Fitting an antibody to a DUF3892 domain from Algoriphagus

The chemical problem on this Algoriphagus DUF3892 domain-containing protein is a mixed surface. Exposed strand backbone, a helix and several loops put hydrophobic side chains right beside charged ones, and a binder has to accommodate both.

Target sequence: MTRLRILCCKKFQDSEQKIEITQVGGVNARGEKWAISTKDAVHGIQNGDYEFYIVHEFQELEVLVSEDPEKHLFARGLGYLHNLLEDLPDCP

Starting antibody Fv: VH: QVQLVESGGGLVKPGGSLRLSCAASGFTFSDDIMSWVRQAPGKGLEWVGRIRFKASNYTTDYAAPVKGRFTFSRDDSKNTLYLQMSSLKTEDTALYYCTTVGIDIKSSGGEKEYWGQGTLVTVSS VL: DIQMTQSPSSLSASVGDRVTITCRASQSIGNQLNWYQQKPGKAPKFLIYAADSLAGGVPSRFRGSGSGTDFTLTISSLQPEDFATYYCQQKNKTSSTFGQGTKVEIK

Every structure and outcome here comes from computational prediction of the interface, and none is measured. Numbering is sequential along each chain. Each candidate is compared with the parent, meaning the best design so far.

The first candidate combines heavy-chain p.Gly26Trp, p.Asp31Asn, p.Ile33Leu and p.Ala55Tyr. Gly26 hydrogen-bonds through its backbone to target Arg30, Asp31 to target Thr2 and Arg3, and Ile33 to Thr2, while Ala55 rests against Arg3. The set is probably indistinguishable from the parent, which stays. Tyr55 gains a hydrogen bond to target Glu62 and Leu33 keeps its contact, but Trp26 and Asn31 lose the Arg30 and Arg3 bonds. Gains and losses may cancel.

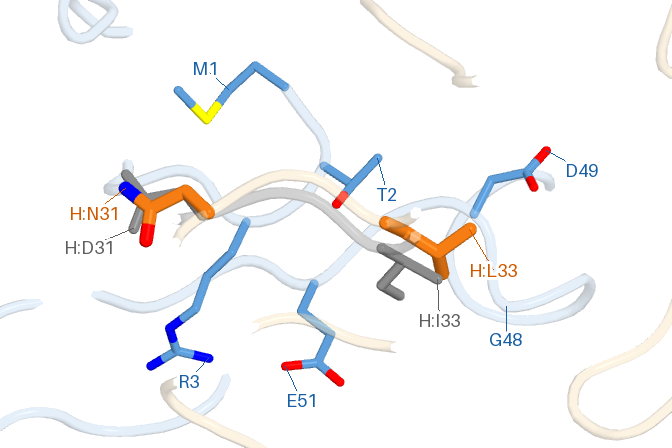
Heavy-chain p.Asp31Asn and p.Ile33Leu near target Met1, Thr2 and Arg3, with old side chains gray, new ones orange and target residues blue. In every panel, a dashed line is a polar contact in that particular model; the description keeps to bonds found in a majority of the models.

Next come heavy-chain p.Gly102Lys and light-chain p.Asp52Lys. The glycine grazes target Met1 and Tyr50, and the aspartate grazes target Lys39. Predicted binding decreases, and the pair is dropped. No reliable complex emerges, so any explanation is tentative: one lysine may crowd the CDR-H3 loop, and the other may repel Lys39.

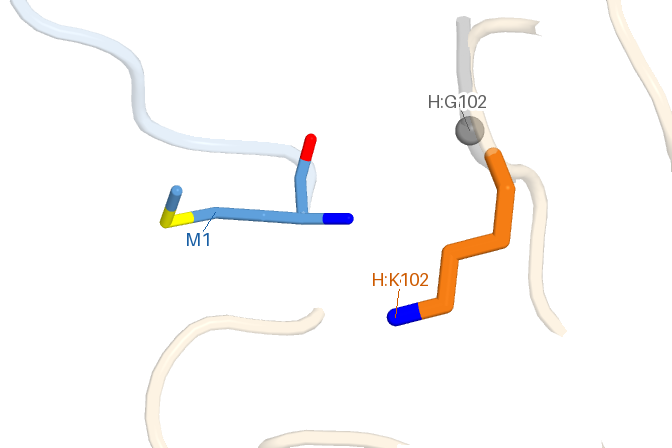
Heavy-chain p.Gly102Lys beside target Met1.

Heavy-chain p.Phe27Ile and p.Glu111Ile are tried with light-chain p.Tyr49Glu and p.Asn92Gln. Glu111 lies against target Tyr50 near Asp49, and Tyr49 packs and hydrogen-bonds with target Asp40. Phe27 only brushes target Arg30, and Asn92 target Gln46 to Gly48. From what the model says, the combination likely diminishes binding, so the parent stays. The binding arrangement is uncertain, but replacing Asp40's partner with another acid is a plausible cause.

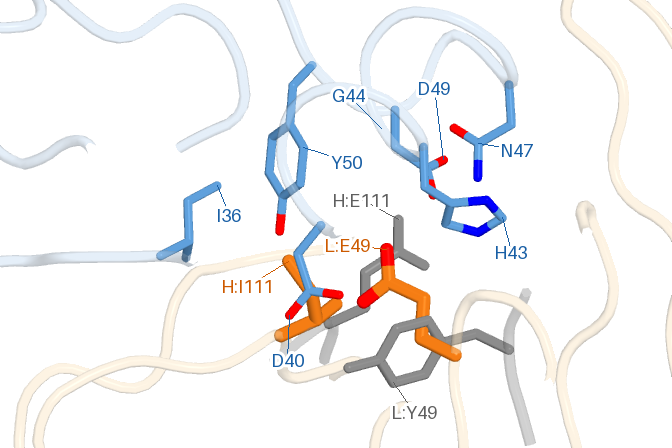
Heavy-chain p.Glu111Ile and light-chain p.Tyr49Glu near target Asp40, His43, Asp49 and Tyr50.

Heavy-chain p.Glu111Ile returns alongside heavy-chain p.Ser108Phe. Ser108 hardly reaches target Ala35 and Ile36, while Glu111 sits near the like charge of target Asp49. This pair is probably tighter than the parent and replaces it. Phe108 meets target Gln23, and Ile111 lies against target Asp40 and Tyr50. Added packing and relief of repulsion could both contribute.

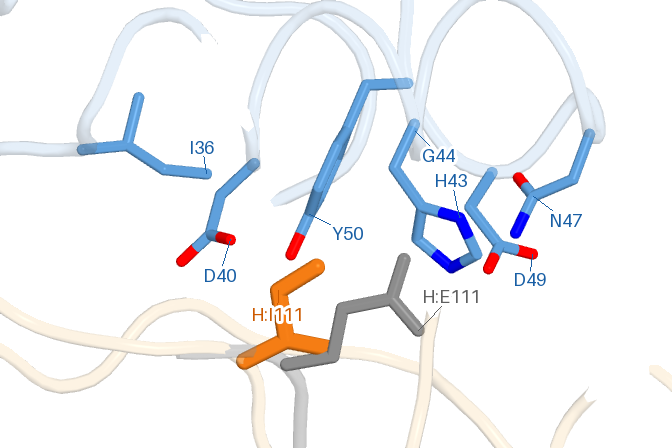
Heavy-chain p.Glu111Ile among target Asp40, Asp49 and Tyr50.

The next pair is heavy-chain p.Val101Leu and light-chain p.Asn92His. Val101 sits against target Asp49 and Tyr50, and Asn92 skims target Gln46 to Gly48. The computed change in binding is a decrease, and neither is kept. The antibody shifts, Leu101 makes only faint contact, and heavy-chain Phe53 leaves target Thr2, Arg3 and Glu51. Despite new contacts around target Arg30, the longer leucine may fit poorly.

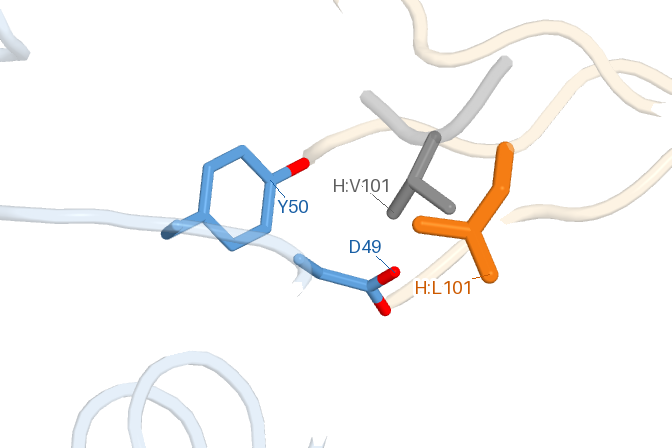
Heavy-chain p.Val101Leu beside target Asp49 and Tyr50.

Heavy-chain p.Phe53Tyr and p.Gly109Tyr follow. Phe53 covers target Thr2, Arg3 and Glu51, and Gly109 makes a backbone hydrogen bond with target Ala35. According to the model, the pair likely has no real effect on binding, and the parent stands. Tyr53 adds a hydrogen bond to Glu51, while Tyr109 loses steady contact, perhaps an even trade.

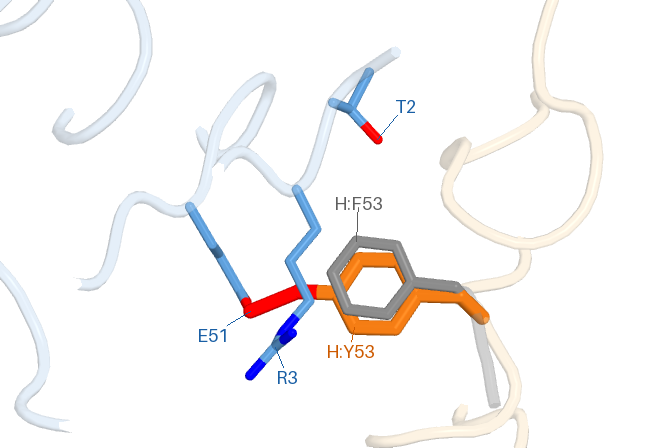
Heavy-chain p.Phe53Tyr near target Thr2, Arg3 and Glu51.

Light-chain p.Asp52Asn alone changes a residue that now forms a salt bridge with target Lys39. It is probably indistinguishable from the parent and is not retained. Asn52 only grazes Lys39, and heavy-chain Ser56 picks up a hydrogen bond to target Glu51. The bridge seems dispensable, as charge pairs exposed to water often are.

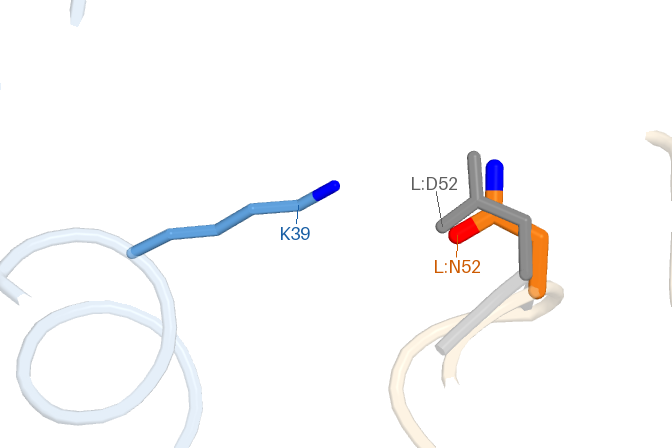
Light-chain p.Asp52Asn beside target Lys39.

Another candidate carries heavy-chain p.Asp31His, p.Ile105Leu and p.Gly110Tyr with light-chain p.Asn34Pro. Asp31 pairs its backbone with target Arg3. Ile105 lightly touches target Glu32 and Lys33, Gly110 target Asp40, and Asn34 target His43. Predicted binding falls sharply, and the set is discarded. There is no dependable structure to interpret, though proline in a strand or a ring in place of glycine could distort the antibody.

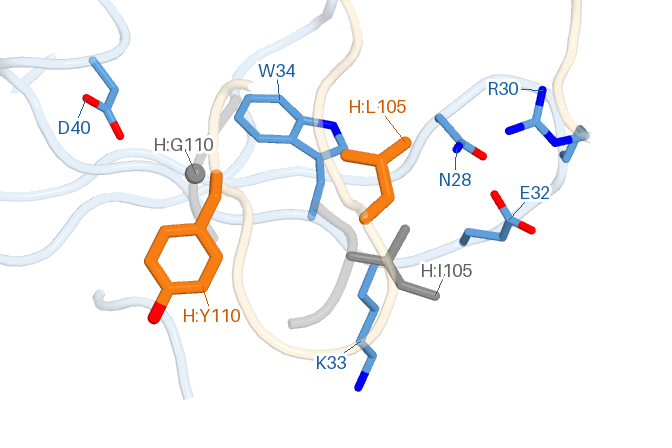
Heavy-chain p.Ile105Leu and p.Gly110Tyr near target Glu32, Lys33, Trp34 and Asp40.

Heavy-chain p.Ile33Leu is then tried by itself. In this parent, Ile33 touches only target Asp49. From what the model says, the mutation likely enhances binding, and it is carried forward. Leu33 packs against target Thr2 and restores the backbone hydrogen bond to it, while heavy-chain Ile103 regains target Leu4. Moving the side-chain branch outward may seat the backbone better, an effect possibly masked in the first candidate.

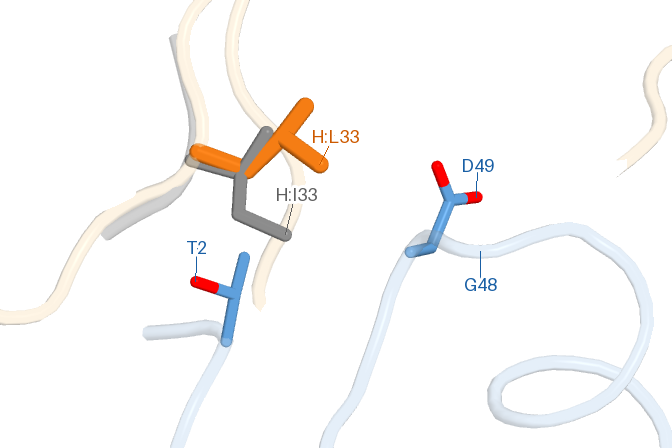
Heavy-chain p.Ile33Leu near target Thr2, Gly48 and Asp49.

Heavy-chain p.Phe53Ile, p.Ser56Lys and p.Ile105Thr come with light-chain p.Asn31Asp. Phe53 covers target Thr2, Arg3 and Glu51, Ser56 has no steady partner, Ile105 meets target Glu32, and Asn31 brushes target Lys39. The result is probably tighter and becomes the parent. Lys56 forms a salt bridge with Glu51, and Thr105 reaches target Trp34 as well as Glu32. These gains may outweigh the contacts that Ile53 and others give up. Light-chain Asp31 has no steady partner.

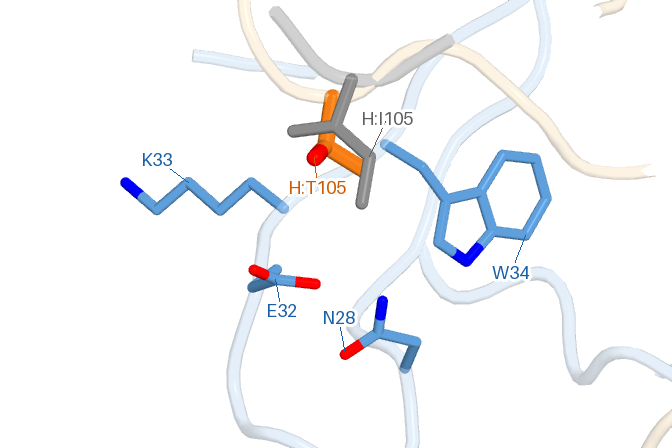
Heavy-chain p.Ile105Thr near target Glu32, Lys33 and Trp34.

Next are heavy-chain p.Ile53Gln and p.Phe108Asn. Ile53 skims target Met1 and Arg3, while Phe108 rests on target Gln23. The computed change in binding is a large decrease, so the parent stays. Gln53 hydrogen-bonds to the Met1 backbone, but Asn108 loses contact and heavy-chain Leu33 loses its bond to target Thr2. The new polar contacts apparently cannot make up for those losses.

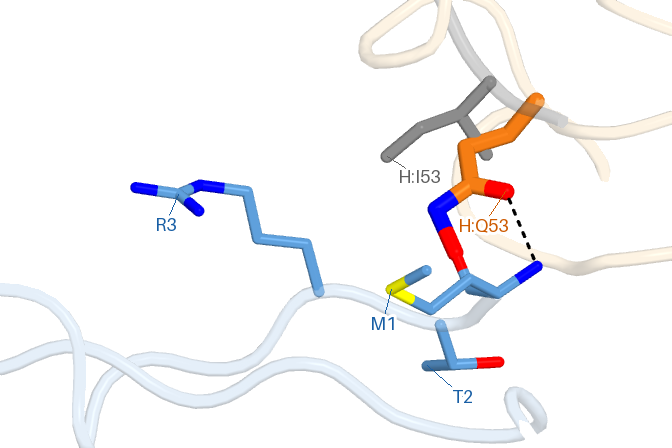
Heavy-chain p.Ile53Gln beside target Met1, Thr2 and Arg3.

Heavy-chain p.Ser107Val and p.Gly109Ser alter CDR-H3, where Ser107 has no steady partner and Gly109 pairs its backbone with target Ala35. By the model's account they likely enhance binding, and both are kept. Ser109 retains that pairing, packs against target Ile36 and hydrogen-bonds to target Asp40 and the Ser37 backbone. Heavy-chain Phe108 spreads onto Ile36 and Ser37. The small hydroxyl seems well placed, although Val107, still without a partner, could help shape the loop.

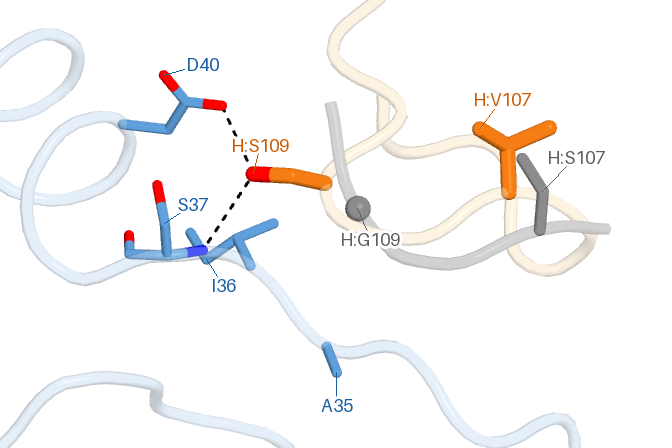
Heavy-chain p.Gly109Ser and p.Ser107Val near target Ala35, Ile36, Ser37 and Asp40.

The following candidate has heavy-chain p.Leu33Ile, p.Thr105Asn, p.Phe108Leu and p.Ser109Tyr. Leu33 engages target Met1 and Thr2, and Thr105 target Glu32 to Trp34. Phe108 and Ser109 together cover target Gln23, Ala35 to Ser37 and Asp40. It is probably far looser than the parent and is set aside. Ile33 loses the Thr2 bond, Asn105 and Leu108 withdraw, and Tyr109 merely rests on Ala35. With so much lost, no single mutation can be blamed.

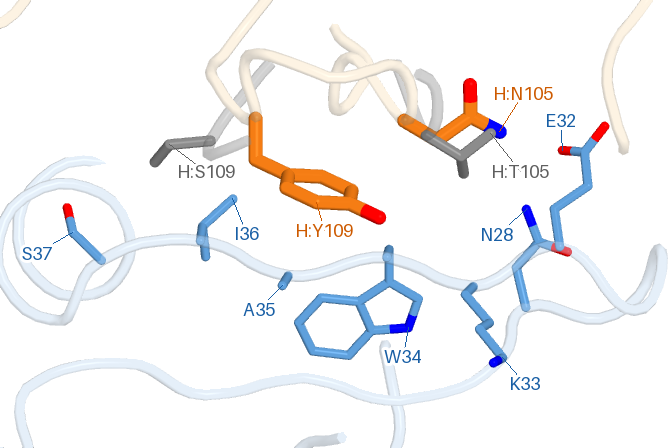
Heavy-chain p.Ser109Tyr and p.Thr105Asn along target Glu32 to Ser37.

Heavy-chain p.Ala55Tyr is now paired with heavy-chain p.Phe108Gln. Ala55 grazes target Arg3, and Phe108 spans target Gln23 and Ala35 to Ser37. Predicted binding decreases, leaving the parent in place. Tyr55 hydrogen-bonds to target Arg3 and Glu60, but Gln108 finds no steady partner and heavy-chain Ser109 loses its pairing with Ala35. The ring may help hold the loop against that strand.

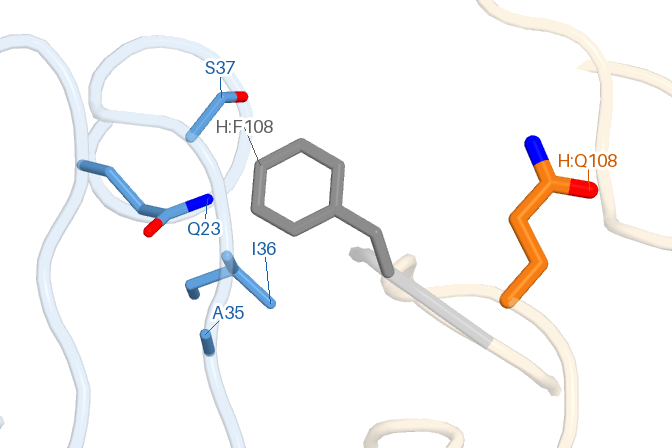
Heavy-chain p.Phe108Gln near target Gln23, Ala35, Ile36 and Ser37.

Heavy-chain p.Asp32Asn and p.Lys106Thr join light-chain p.Asp52Ser and p.Asn92Arg. Asp32 brushes target Thr2, Lys106 has no steady partner, Asp52 bridges to target Lys39, and Asn92 skims target Gln46 and Asn47. From what the model says, the set likely enhances binding, and it becomes the parent. The new side chains make little or no contact, so they do not explain the gain directly. Elsewhere, heavy-chain Val101 and Thr105 gain hydrogen bonds to target Thr2 and Glu32 respectively, suggesting a subtle resettling.

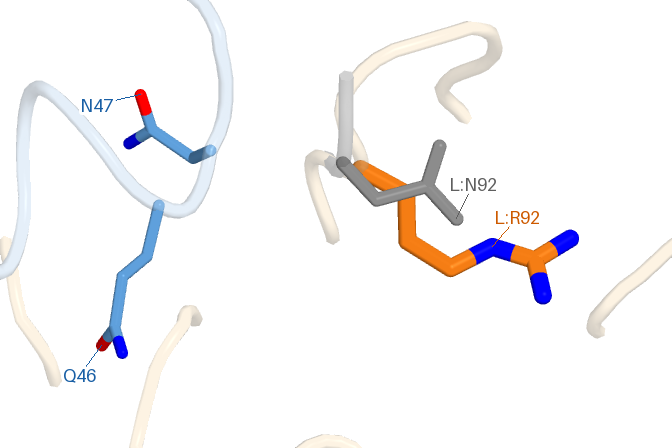
Light-chain p.Asn92Arg beside target Gln46 and Asn47.

Heavy-chain p.Gly26Glu and p.Phe108Leu come next. Gly26 hydrogen-bonds through its backbone to target Arg30, and Phe108 lies across target Gln23 and Ala35 to Ser37. The pair is probably much looser than the parent and is dropped. Glu26 hardly reaches Arg30 despite its opposite charge. Leu108 loses contact, and heavy-chain Ser109 releases target Ile36 and Asp40, suggesting that hydrophobicity alone cannot replace the ring.

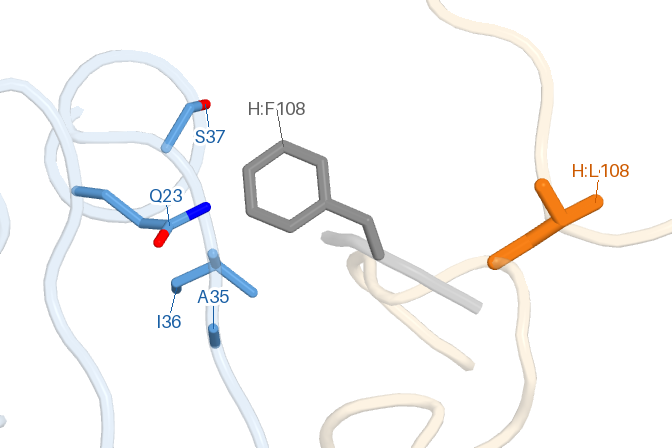
Heavy-chain p.Phe108Leu near target Gln23, Ala35, Ile36 and Ser37.

Heavy-chain p.Leu33Met is combined with light-chain p.Ala50Leu. Leu33 contacts target Met1, Thr2 and Asp49, and Ala50 sits against target His43. The computed change in binding is a large decrease, and neither is adopted. Met33 keeps only Met1. Leu50 still meets His43, but light-chain Gln32, Lys91 and Lys93 lose contacts, so its bulk may push the light chain off the helix.

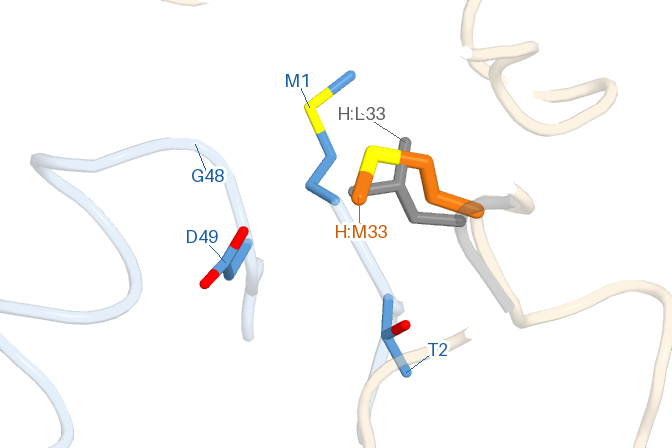
Heavy-chain p.Leu33Met near target Met1, Thr2 and Asp49.

Heavy-chain p.Phe27Tyr adds a hydroxyl to a ring that only brushes target Arg30. The model indicates that it likely diminishes binding, so the parent stays. Tyr27 has no steady target contact, and heavy-chain Thr105 loses its hydrogen bond to target Glu32. The effect may be indirect, through loop packing, but the contacts leave it unclear.

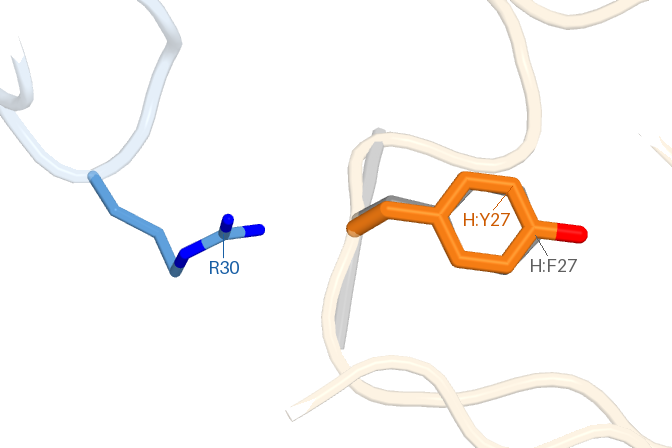
Heavy-chain p.Phe27Tyr beside target Arg30.

The best design overall is that last parent, predicted to bind far better than the start and with a confidently modelled interface. It carries heavy-chain Asn32, Leu33, Ile53, Lys56, Thr105, Thr106, Val107, Phe108, Ser109 and Ile111, plus light-chain Asp31, Ser52 and Arg92.

Final sequence: VH: QVQLVESGGGLVKPGGSLRLSCAASGFTFSDNLMSWVRQAPGKGLEWVGRIRIKAKNYTTDYAAPVKGRFTFSRDDSKNTLYLQMSSLKTEDTALYYCTTVGIDTTVFSGIKEYWGQGTLVTVSS VL: DIQMTQSPSSLSASVGDRVTITCRASQSIGDQLNWYQQKPGKAPKFLIYAASSLAGGVPSRFRGSGSGTDFTLTISSLQPEDFATYYCQQKRKTSSTFGQGTKVEIK

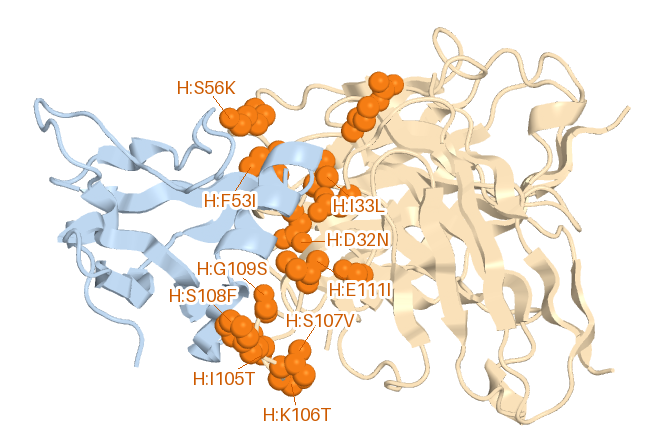
The whole final complex, with the target pale blue, the binder pale orange and side chains that differ from the start as orange spheres.

For this target, the predictions favor a CDR-H3 lying along the strand from Glu32 to Ser37. In the heavy chain, that means threonine at 105, an aromatic ring at 108 and a small hydroxyl at 109, with hydrophobic Ile103 against target Leu4, Trp34 and Ile36. Compact, uncharged heavy-chain Val101 and Ile111 cover target Tyr50. Heavy-chain Leu33, the only gain isolated by a single mutation, engages the target's N-terminus, while heavy-chain Lys56 complements target Glu51. On the light chain, Tyr49 partners target Asp40, small Ala50 and polar Gln32 meet target His43, and Lys91 pairs with target Asp49.

The predictions disfavor replacing heavy-chain Phe108, adding bulk at heavy-chain 101 and 102 or light-chain 50, and placing acids near target Asp40 or Asp49, although these lessons come from combined mutations. Heavy-chain Phe27 is best left alone, whereas the salt bridge to target Lys39 appears expendable.